# Side-chain changes at the interface of a minibinder with cytidine deaminase

The target is cytidine deaminase from Bacteroidota: MMEKEYSFTYQIFKNIDELNDEDKALLQRARANTSNAYVPYSSFQVSAIALMENGEIVNGTNQENASYPVGICAERVLLSTISSVQPNIAVKTIAISYHNLNGESSRPVAPCGMCRQALLEQENRFQQPIKIILSGMDGEVIIVQNARQLLPFNFSAEDML

The starting binder has 63 residues: MTLEEKIRELIREAVYSDEVFAAFKEAHKEIMRLVKEEGPEDPGLIIEEAQQLAQEEYYRRYV

Co-folded model of the target and the binder:
């Protein structure tokens, strides 16, 4: 029997003002973009903004549905849009923010499992890490340096071969 | 059962029904009733998680 350790480093910032200019601008866009979410049932607006390697910005917001399985989370809206409008450009950074209209919006919230898998697929497609910024409308900011850190034992196309 | 467990069970019942999307019409009504009666004053995260859970369960059954 052998034991192995998996570990990674992530950053925690007190607030948005501690970020570099590029990351700060992206998070500001994510926070502003929360208002575009369609969330009649939860009032929990989620926004995901990508900075592409060519400098372009792509966005996504969660889109709820009365038939819940039809809904699409912000990250999956974003990644699907990227594949449609910029299919050959790598993603540099994704900022994910939320605005809970009826509650707290100050603590970072991580992507769900399906969204972690979708982020990993995008990262593997281009063989390039995607930096991920997590924050609410204010408060702490978490930065993870690549998507695979959110899903350490993962399933990918390599596992299918 | 906790509120979260009740919601999970309603979602599973709808996903594994014969008419999934129609079943969510009724499941949604019951989830909103439970949230109003037993939930916190700010139930947004609970409802968002229910949406995510329903998507996950649907993929587990059909994809």
């Amino acid at each position: 029997m052998m034991e192995k350790e998996y570990s990674f480093t992530y950053q925690i910032f007190k607030n948005i003002d501690e970020l570099n200019d590029e990351d700060k601008a992206l998070l500001q866009r994510a926070r502003a973009n929360t208002s575009n979410a369609y969330v009649p049932y939860s009032s929990f607006q989620v926004s995901a903004i990508a900075l592409m390697e060519n400098g372009e910005i792509v966005n996504g917001t969660n889109q709820e549905n009365a038939s819940y399985p039809v809904g699409i989370c912000a990250e999956r809206v974003l990644l699907s849009t990227i594949s449609s409008v910029q299919p050959n450009i790598a993603v540099k950074t994704i900022a994910i923010s939320y605005h809970n209209l009826n509650g707290e919006s100050s603590r970072p919230v991580a992507p769900c499992g399906m969204c972690r898998q979708a982020l990993l697929e995008q990262e593997n497609r281009f063989q390039q890490p995607i930096k991920i910024i997590l924050s609410g409308m204010d408060g702490e900011v978490i930065i993870v340096q690549n998507a695979r850190q959110l899903l350490p034992f993962n399933f990918s196309a390599e596992d299918m071969l | 059962m906790t509120l979260e467990e009740k919601i999970r069970e309603l979602i599973r019942e709808a996903v594994y029904s014969d008419e999934v999307f129609a079943a969510f019409k009724e499941a949604h009504k019951e989830i909103m009733r439970l949230v109003k009666e037993e939930g916190p004053e700010d139930p947004g995260l609970i409802i968002e998680e229910a949406q995510q859970l329903a998507q996950e369960e649907y993929y587990r059954r059909y994809v």

The site centers on target Ser67, Tyr68, Pro69 and Val70, flanked by Tyr41, Phe44, Glu64 and Met114. The binder meets it with Phe21, Phe24, His28 and Ile31 of helix 2 and with one face of helix 3, from Leu45 to Tyr59.

All structures and effects on binding are a model's predictions, presumably reasonable but not measured. Each candidate is made from, and compared with, the incumbent, the best design so far.

1. Glu48→Tyr/Arg60→Gln, in helix 3, ranks lower than the starting design. Binder Glu48 lies against target Phe44 and hydrogen-bonds to target Asn62, though it sits near the like charge of target Glu64. Binder Arg60 has no stable contact. The candidate cannot be placed reliably, leaving the cause unresolved.

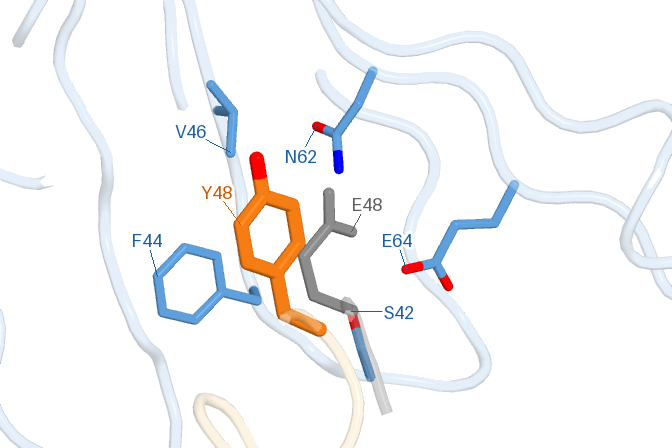
Glu48→Tyr (old side chain gray, new orange) with target Phe44, Asn62 and Glu64 (blue). In every panel, a dashed line is a polar contact in that particular model; a bond that most other predictions lack is treated as absent in the text.

2. Phe24→Tyr/His28→Phe is computed to be unfavorable. In helix 2, Phe24 covers target Ser67 to Pro69, while His28 touches target Tyr41 and hydrogen-bonds to target Tyr68. Phenylalanine cannot make that bond, a possible cost, but the new complex is too uncertain to confirm this.

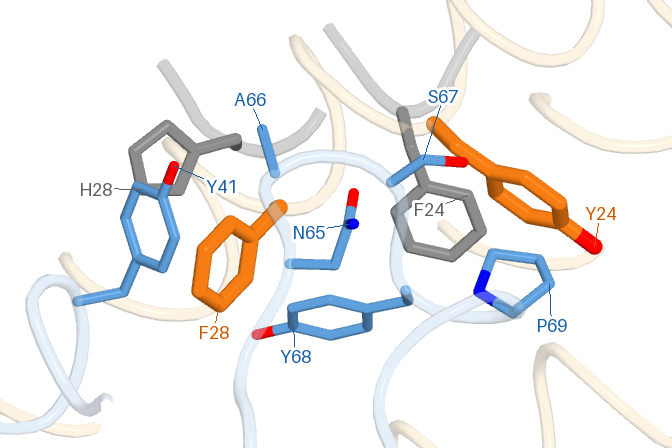
Phe24→Tyr/His28→Phe with target Tyr41, Ser67, Tyr68 and Pro69.

3. Glu48→Tyr/Arg60→Glu comes out behind in the prediction. Its placement on the target is uncertain. Like candidate 1, it both introduces tyrosine and removes arginine, so their effects cannot be separated.

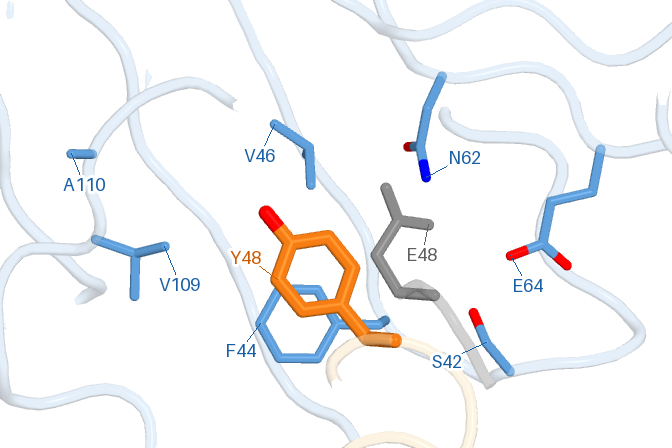
Glu48→Tyr with target Phe44, Val46, Asn62 and Glu64.

4. His28→Trp/Asp42→Ser is inferior by the score. Asp42, in a binder loop, only grazes target Asn102, Gly103 and Glu104. Tryptophan may be too bulky for the histidine's place beside target Tyr41 and Tyr68, although no dependable structure shows this.

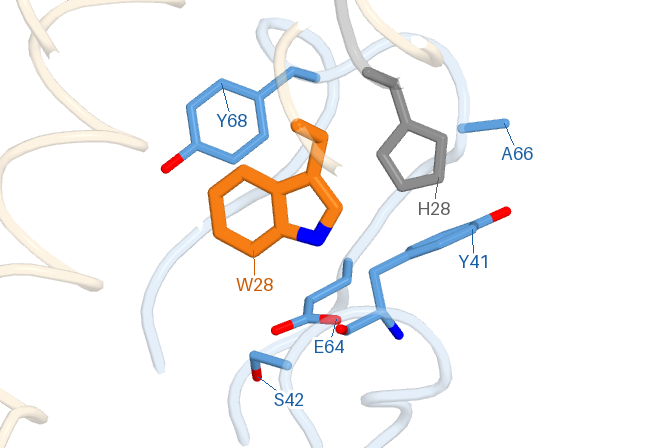
His28→Trp with target Tyr41, Ala66 and Tyr68.

5. Lys25→Ile/Tyr62→Asn ranks far higher and becomes the incumbent. Lys25 in helix 2 has no lasting contact, whereas isoleucine rests against target Ala66 and Ser67. Binder position 62 has no steady partner before or after. Elsewhere, binder Gln51 gains a hydrogen bond to target Glu64, and Gln55 one to the target's Tyr68 backbone, while some contacts lapse, including binder Glu48's bond to target Asn62. The added nonpolar contact is a plausible cause, but neither change is tested alone.

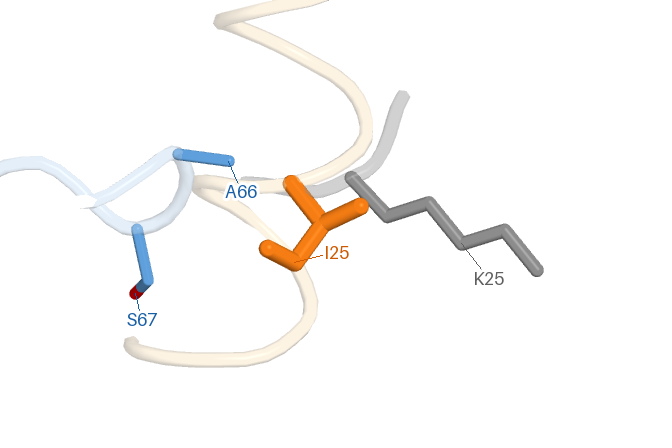
Lys25→Ile with target Ala66 and Ser67.

6. Phe24→Trp/Leu45→Glu is predicted to be strongly deleterious. The complex is poorly defined. A larger ring may crowd target Ser67 to Pro69, and glutamate puts a charge where helix 3 offers leucine to the nonpolar ring of target Phe44.

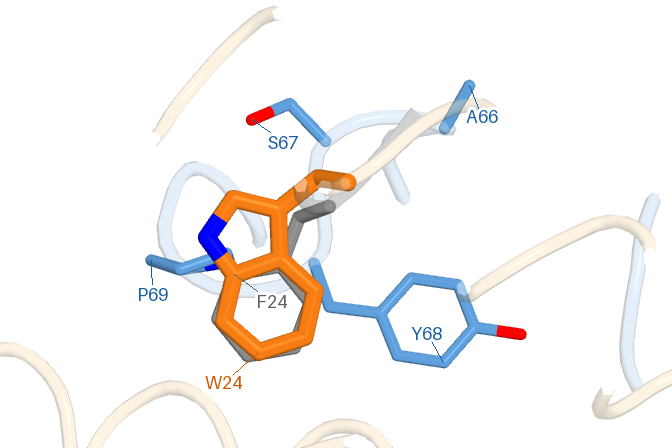
Phe24→Trp with target Ser67, Tyr68 and Pro69.

7. Asp42→Asn is computed to be favorable and is carried forward. This binder loop residue keeps the incumbent's hydrogen bond to target Asn100 but gives up contact with target Asn102 and Gly103. A neutral amide may suit the spot better than a charge; the contacts alone do not explain the gain.

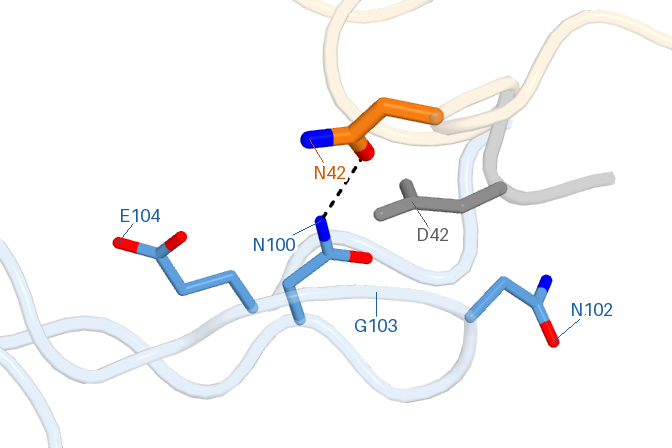
Asp42→Asn with target Asn100, Asn102 and Gly103.

8. Ile31→Ser falls far behind in the prediction. The isoleucine in helix 2 leans on target Tyr68, and without it the binder has no reliable placement. Small, polar serine presumably cannot provide the same hydrophobic cover for the ring.

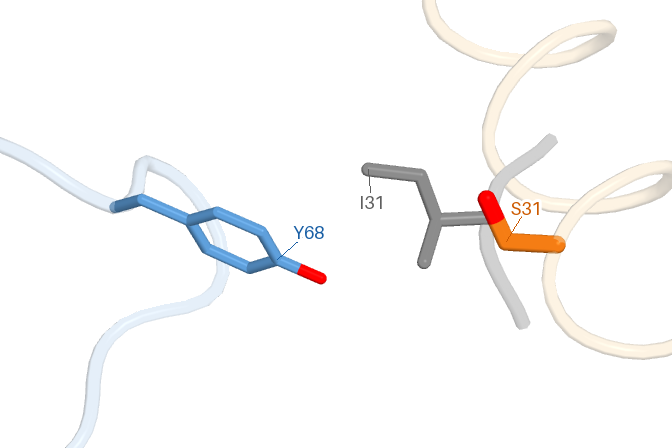
Ile31→Ser, overlaid on the earlier design's pose, with target Tyr68.

9. Ala50→Leu ranks far lower. Alanine in helix 3 only brushes target Tyr68, which might suggest room to grow. The leucine complex is uncertain, however, and the space is probably too tight for a larger, branched side chain.

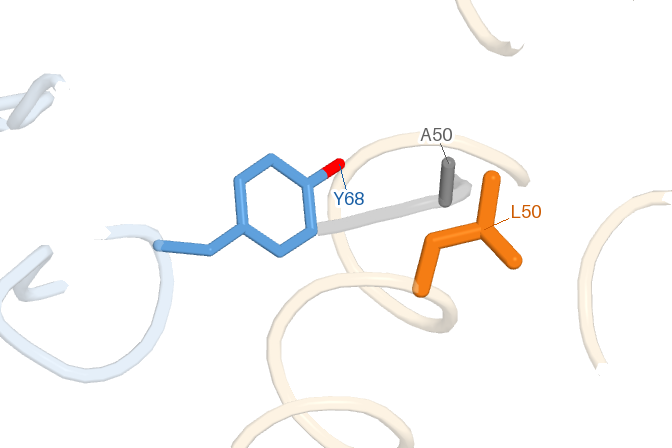
Ala50→Leu with target Tyr68.

10. Phe21→Leu/Phe24→Leu is markedly inferior by the score. Together, these helix 2 rings span target Ser67 to Val70. The leucines yield no trustworthy arrangement, suggesting that hydrophobicity alone cannot replace broad, flat aromatic surfaces.

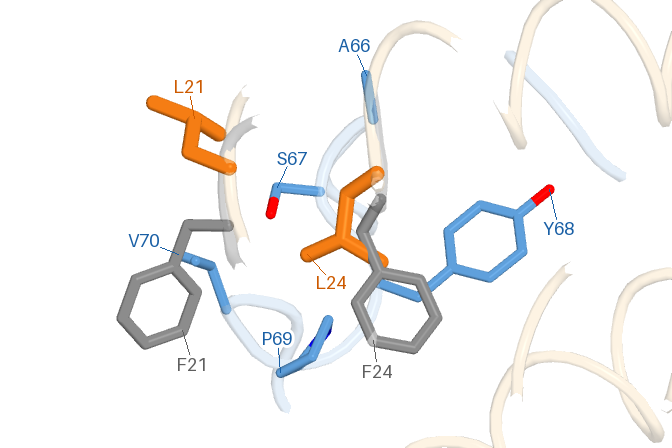
Phe21→Leu/Phe24→Leu, overlaid on the earlier design's pose, with target Ala66 to Val70.

11. Phe24→Pro/Tyr59→Gln is computed to be highly unfavorable. It removes one ring from target Ser67 to Pro69 and another from target Met114. Proline may also distort helix 2, but the complex is too uncertain to apportion the loss.

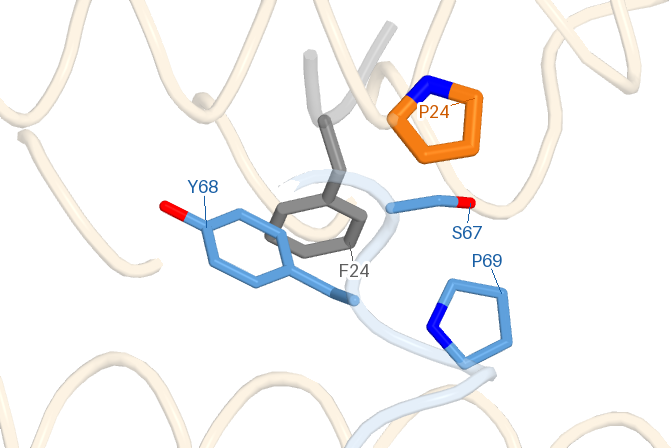
Phe24→Pro with target Ser67, Tyr68 and Pro69.

12. Phe21→Leu alone ranks lower. Leucine preserves the backbone hydrogen bond to target Ser67 and the contact with Pro69, but no longer reaches target Val70, which probably explains the decline. The steeper fall of candidate 10 implies an additional cost from replacing binder Phe24.

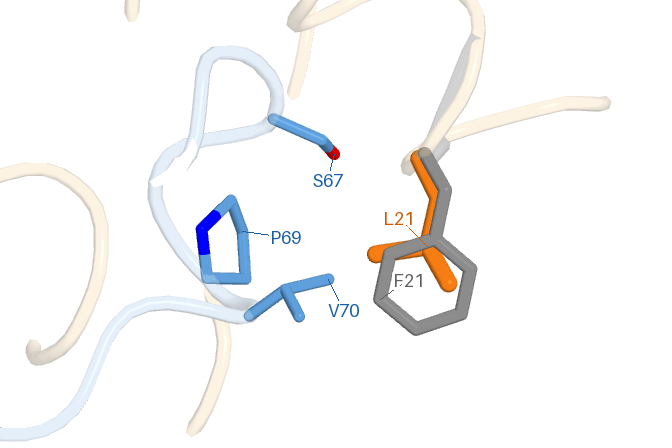
Phe21→Leu with target Ser67, Pro69 and Val70.

13. Ser17→Ala/Glu48→Tyr is predicted to be beneficial and becomes the incumbent. Binder loop position 17 has no steady contact in either form. Tyr48 retains target Phe44, adds target Val46 and removes the like charge near target Glu64, a plausible though unisolated source of the gain. Candidates 1 and 3 carry the same tyrosine, so its value may depend on keeping binder Arg60 or on the other changes now present.

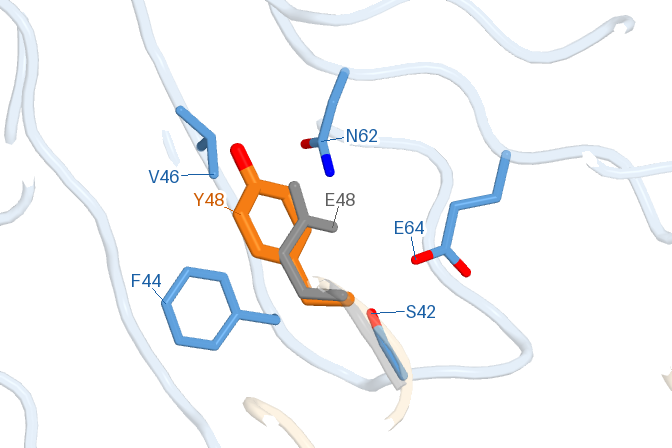
Glu48→Tyr with target Phe44, Val46 and Glu64.

14. Tyr58→Trp comes out behind in the prediction. Either ring at this helix 3 position sits against target Pro69. The extra bulk finds no new partner, and the contacts leave the decline unexplained.

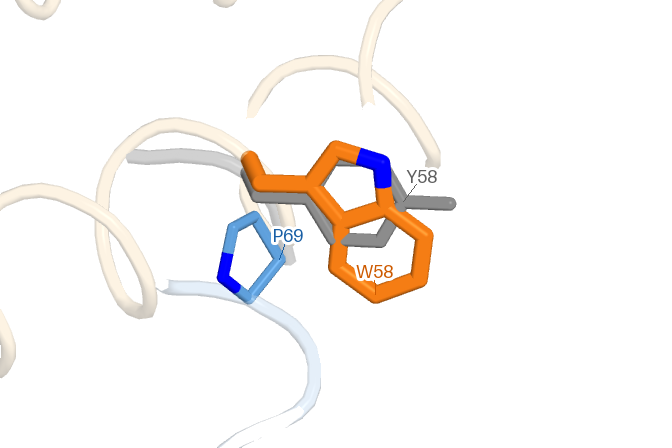
Tyr58→Trp with target Pro69.

15. Ile31→Arg/Leu45→Tyr is predicted to be severely deleterious. It replaces the aliphatic partners of target Tyr68 and Phe44, respectively, and no clear binding mode emerges. Candidate 8 suggests that losing the isoleucine could suffice, though the tyrosine may contribute.

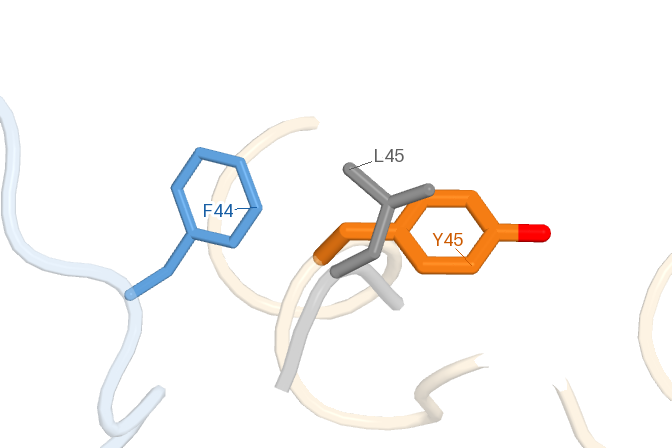
Leu45→Tyr with target Phe44.

16. Gln55→Tyr/Tyr59→Met, in helix 3, is inferior by the score. Tyr55 keeps target Pro69, reaches target Met114 and hydrogen-bonds to target Arg76, but forfeits glutamine's bonds to the target backbone at Tyr68 and Gly71. Binder Met59 merely skims Met114, and binder Phe21 loses Pro69. The new contacts apparently do not repay these losses.

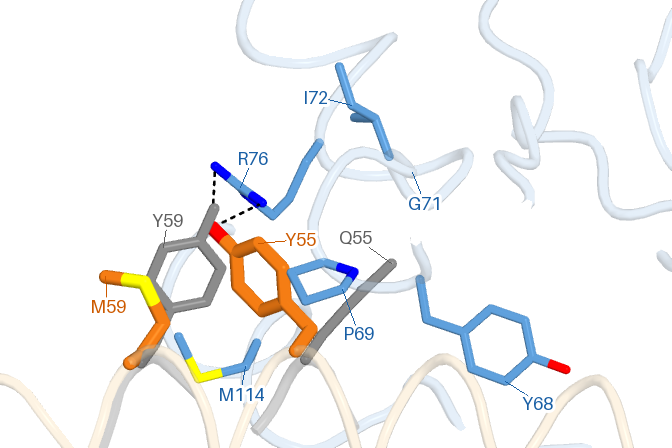
Gln55→Tyr/Tyr59→Met with target Tyr68, Gly71, Arg76 and Met114.

17. Phe24→Tyr/Tyr48→Val is computed to be unfavorable. Binder Tyr24 keeps target Ser67 and Pro69 but loses Tyr68, and the shorter Val48 meets target Phe44 without reaching Val46. Binder Phe21 also parts from target Pro69. Thinner packing at either patch could be responsible.

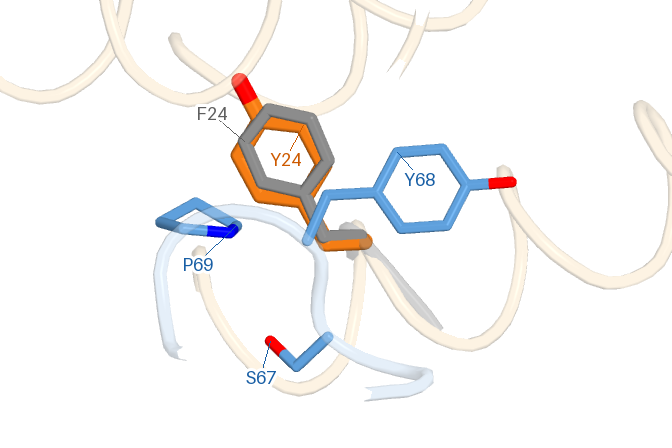
Phe24→Tyr with target Ser67, Tyr68 and Pro69.

18. Glu41→Tyr ranks far lower. Glutamate in this binder loop makes only marginal contact with target Asn102, and tyrosine finds no steady partner. Binder His28, Ile31 and Met32 lose target Ala66, Tyr68 and Tyr41, respectively, while binder Ile47 and Ala50 gain target Tyr68 and binder Asn42 gains target Asn102. The change seems to act indirectly, shifting the interface at the expense of helix 2.

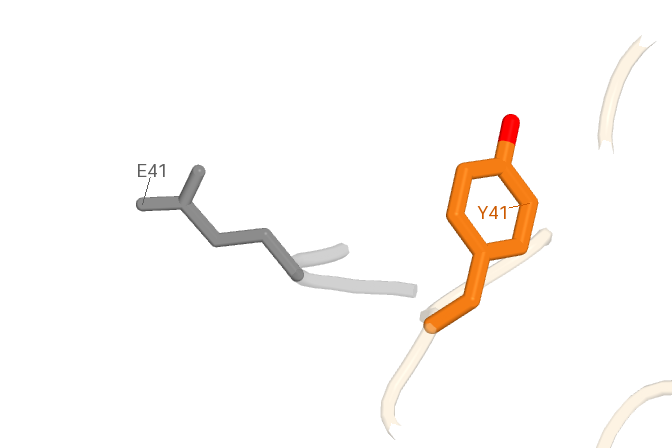
Glu41→Tyr, with the old binder overlaid on the new pose and no target residue near enough to draw.

The best design is candidate 13, which carries Ser17→Ala/Lys25→Ile/Asp42→Asn/Glu48→Tyr/Tyr62→Asn. It ranks far higher than the start, and its interface is predicted with confidence.

Its sequence is: MTLEEKIRELIREAVYADEVFAAFIEAHKEIMRLVKEEGPENPGLIIYEAQQLAQEEYYRRNV

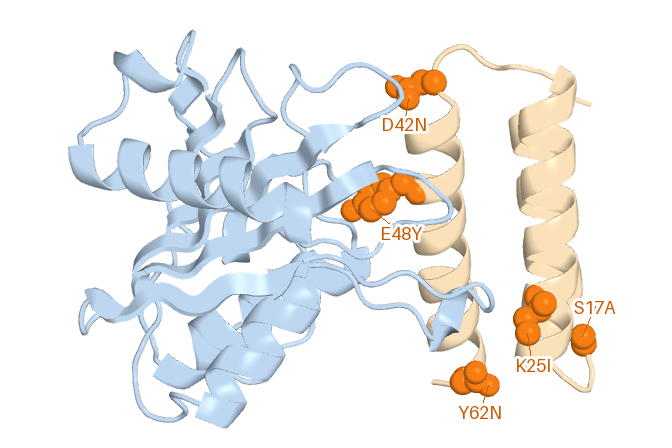
The final complex, with the target pale blue, the binder pale orange and side chains that differ from the start as orange spheres.

The predictions favor a closely fitted hydrophobic surface around target Ser67 to Val70, built from binder Phe21, Phe24, Ile31, Tyr58 and probably Ile25, with a small alanine at position 50. At a second patch, binder Leu45 and Tyr48 meet target Phe44, with the tyrosine extending to Val46, although it is favored only in the final background. Binder Tyr59 covers target Met114.

The preferred design also retains polar side chains that form hydrogen bonds: binder His28 to target Tyr68, a neutral Asn42 to target Asn100, Gln51 to target Glu64, and Gln55 to the target backbone. The predictions argue against shrinking the binder's two central phenylalanines, making position 31 polar, enlarging 50 or 58, and placing tyrosine at 41. Preferences at binder positions 24, 25, 28, 45, 48, 55 and 59 are less certain, because they rest on paired changes.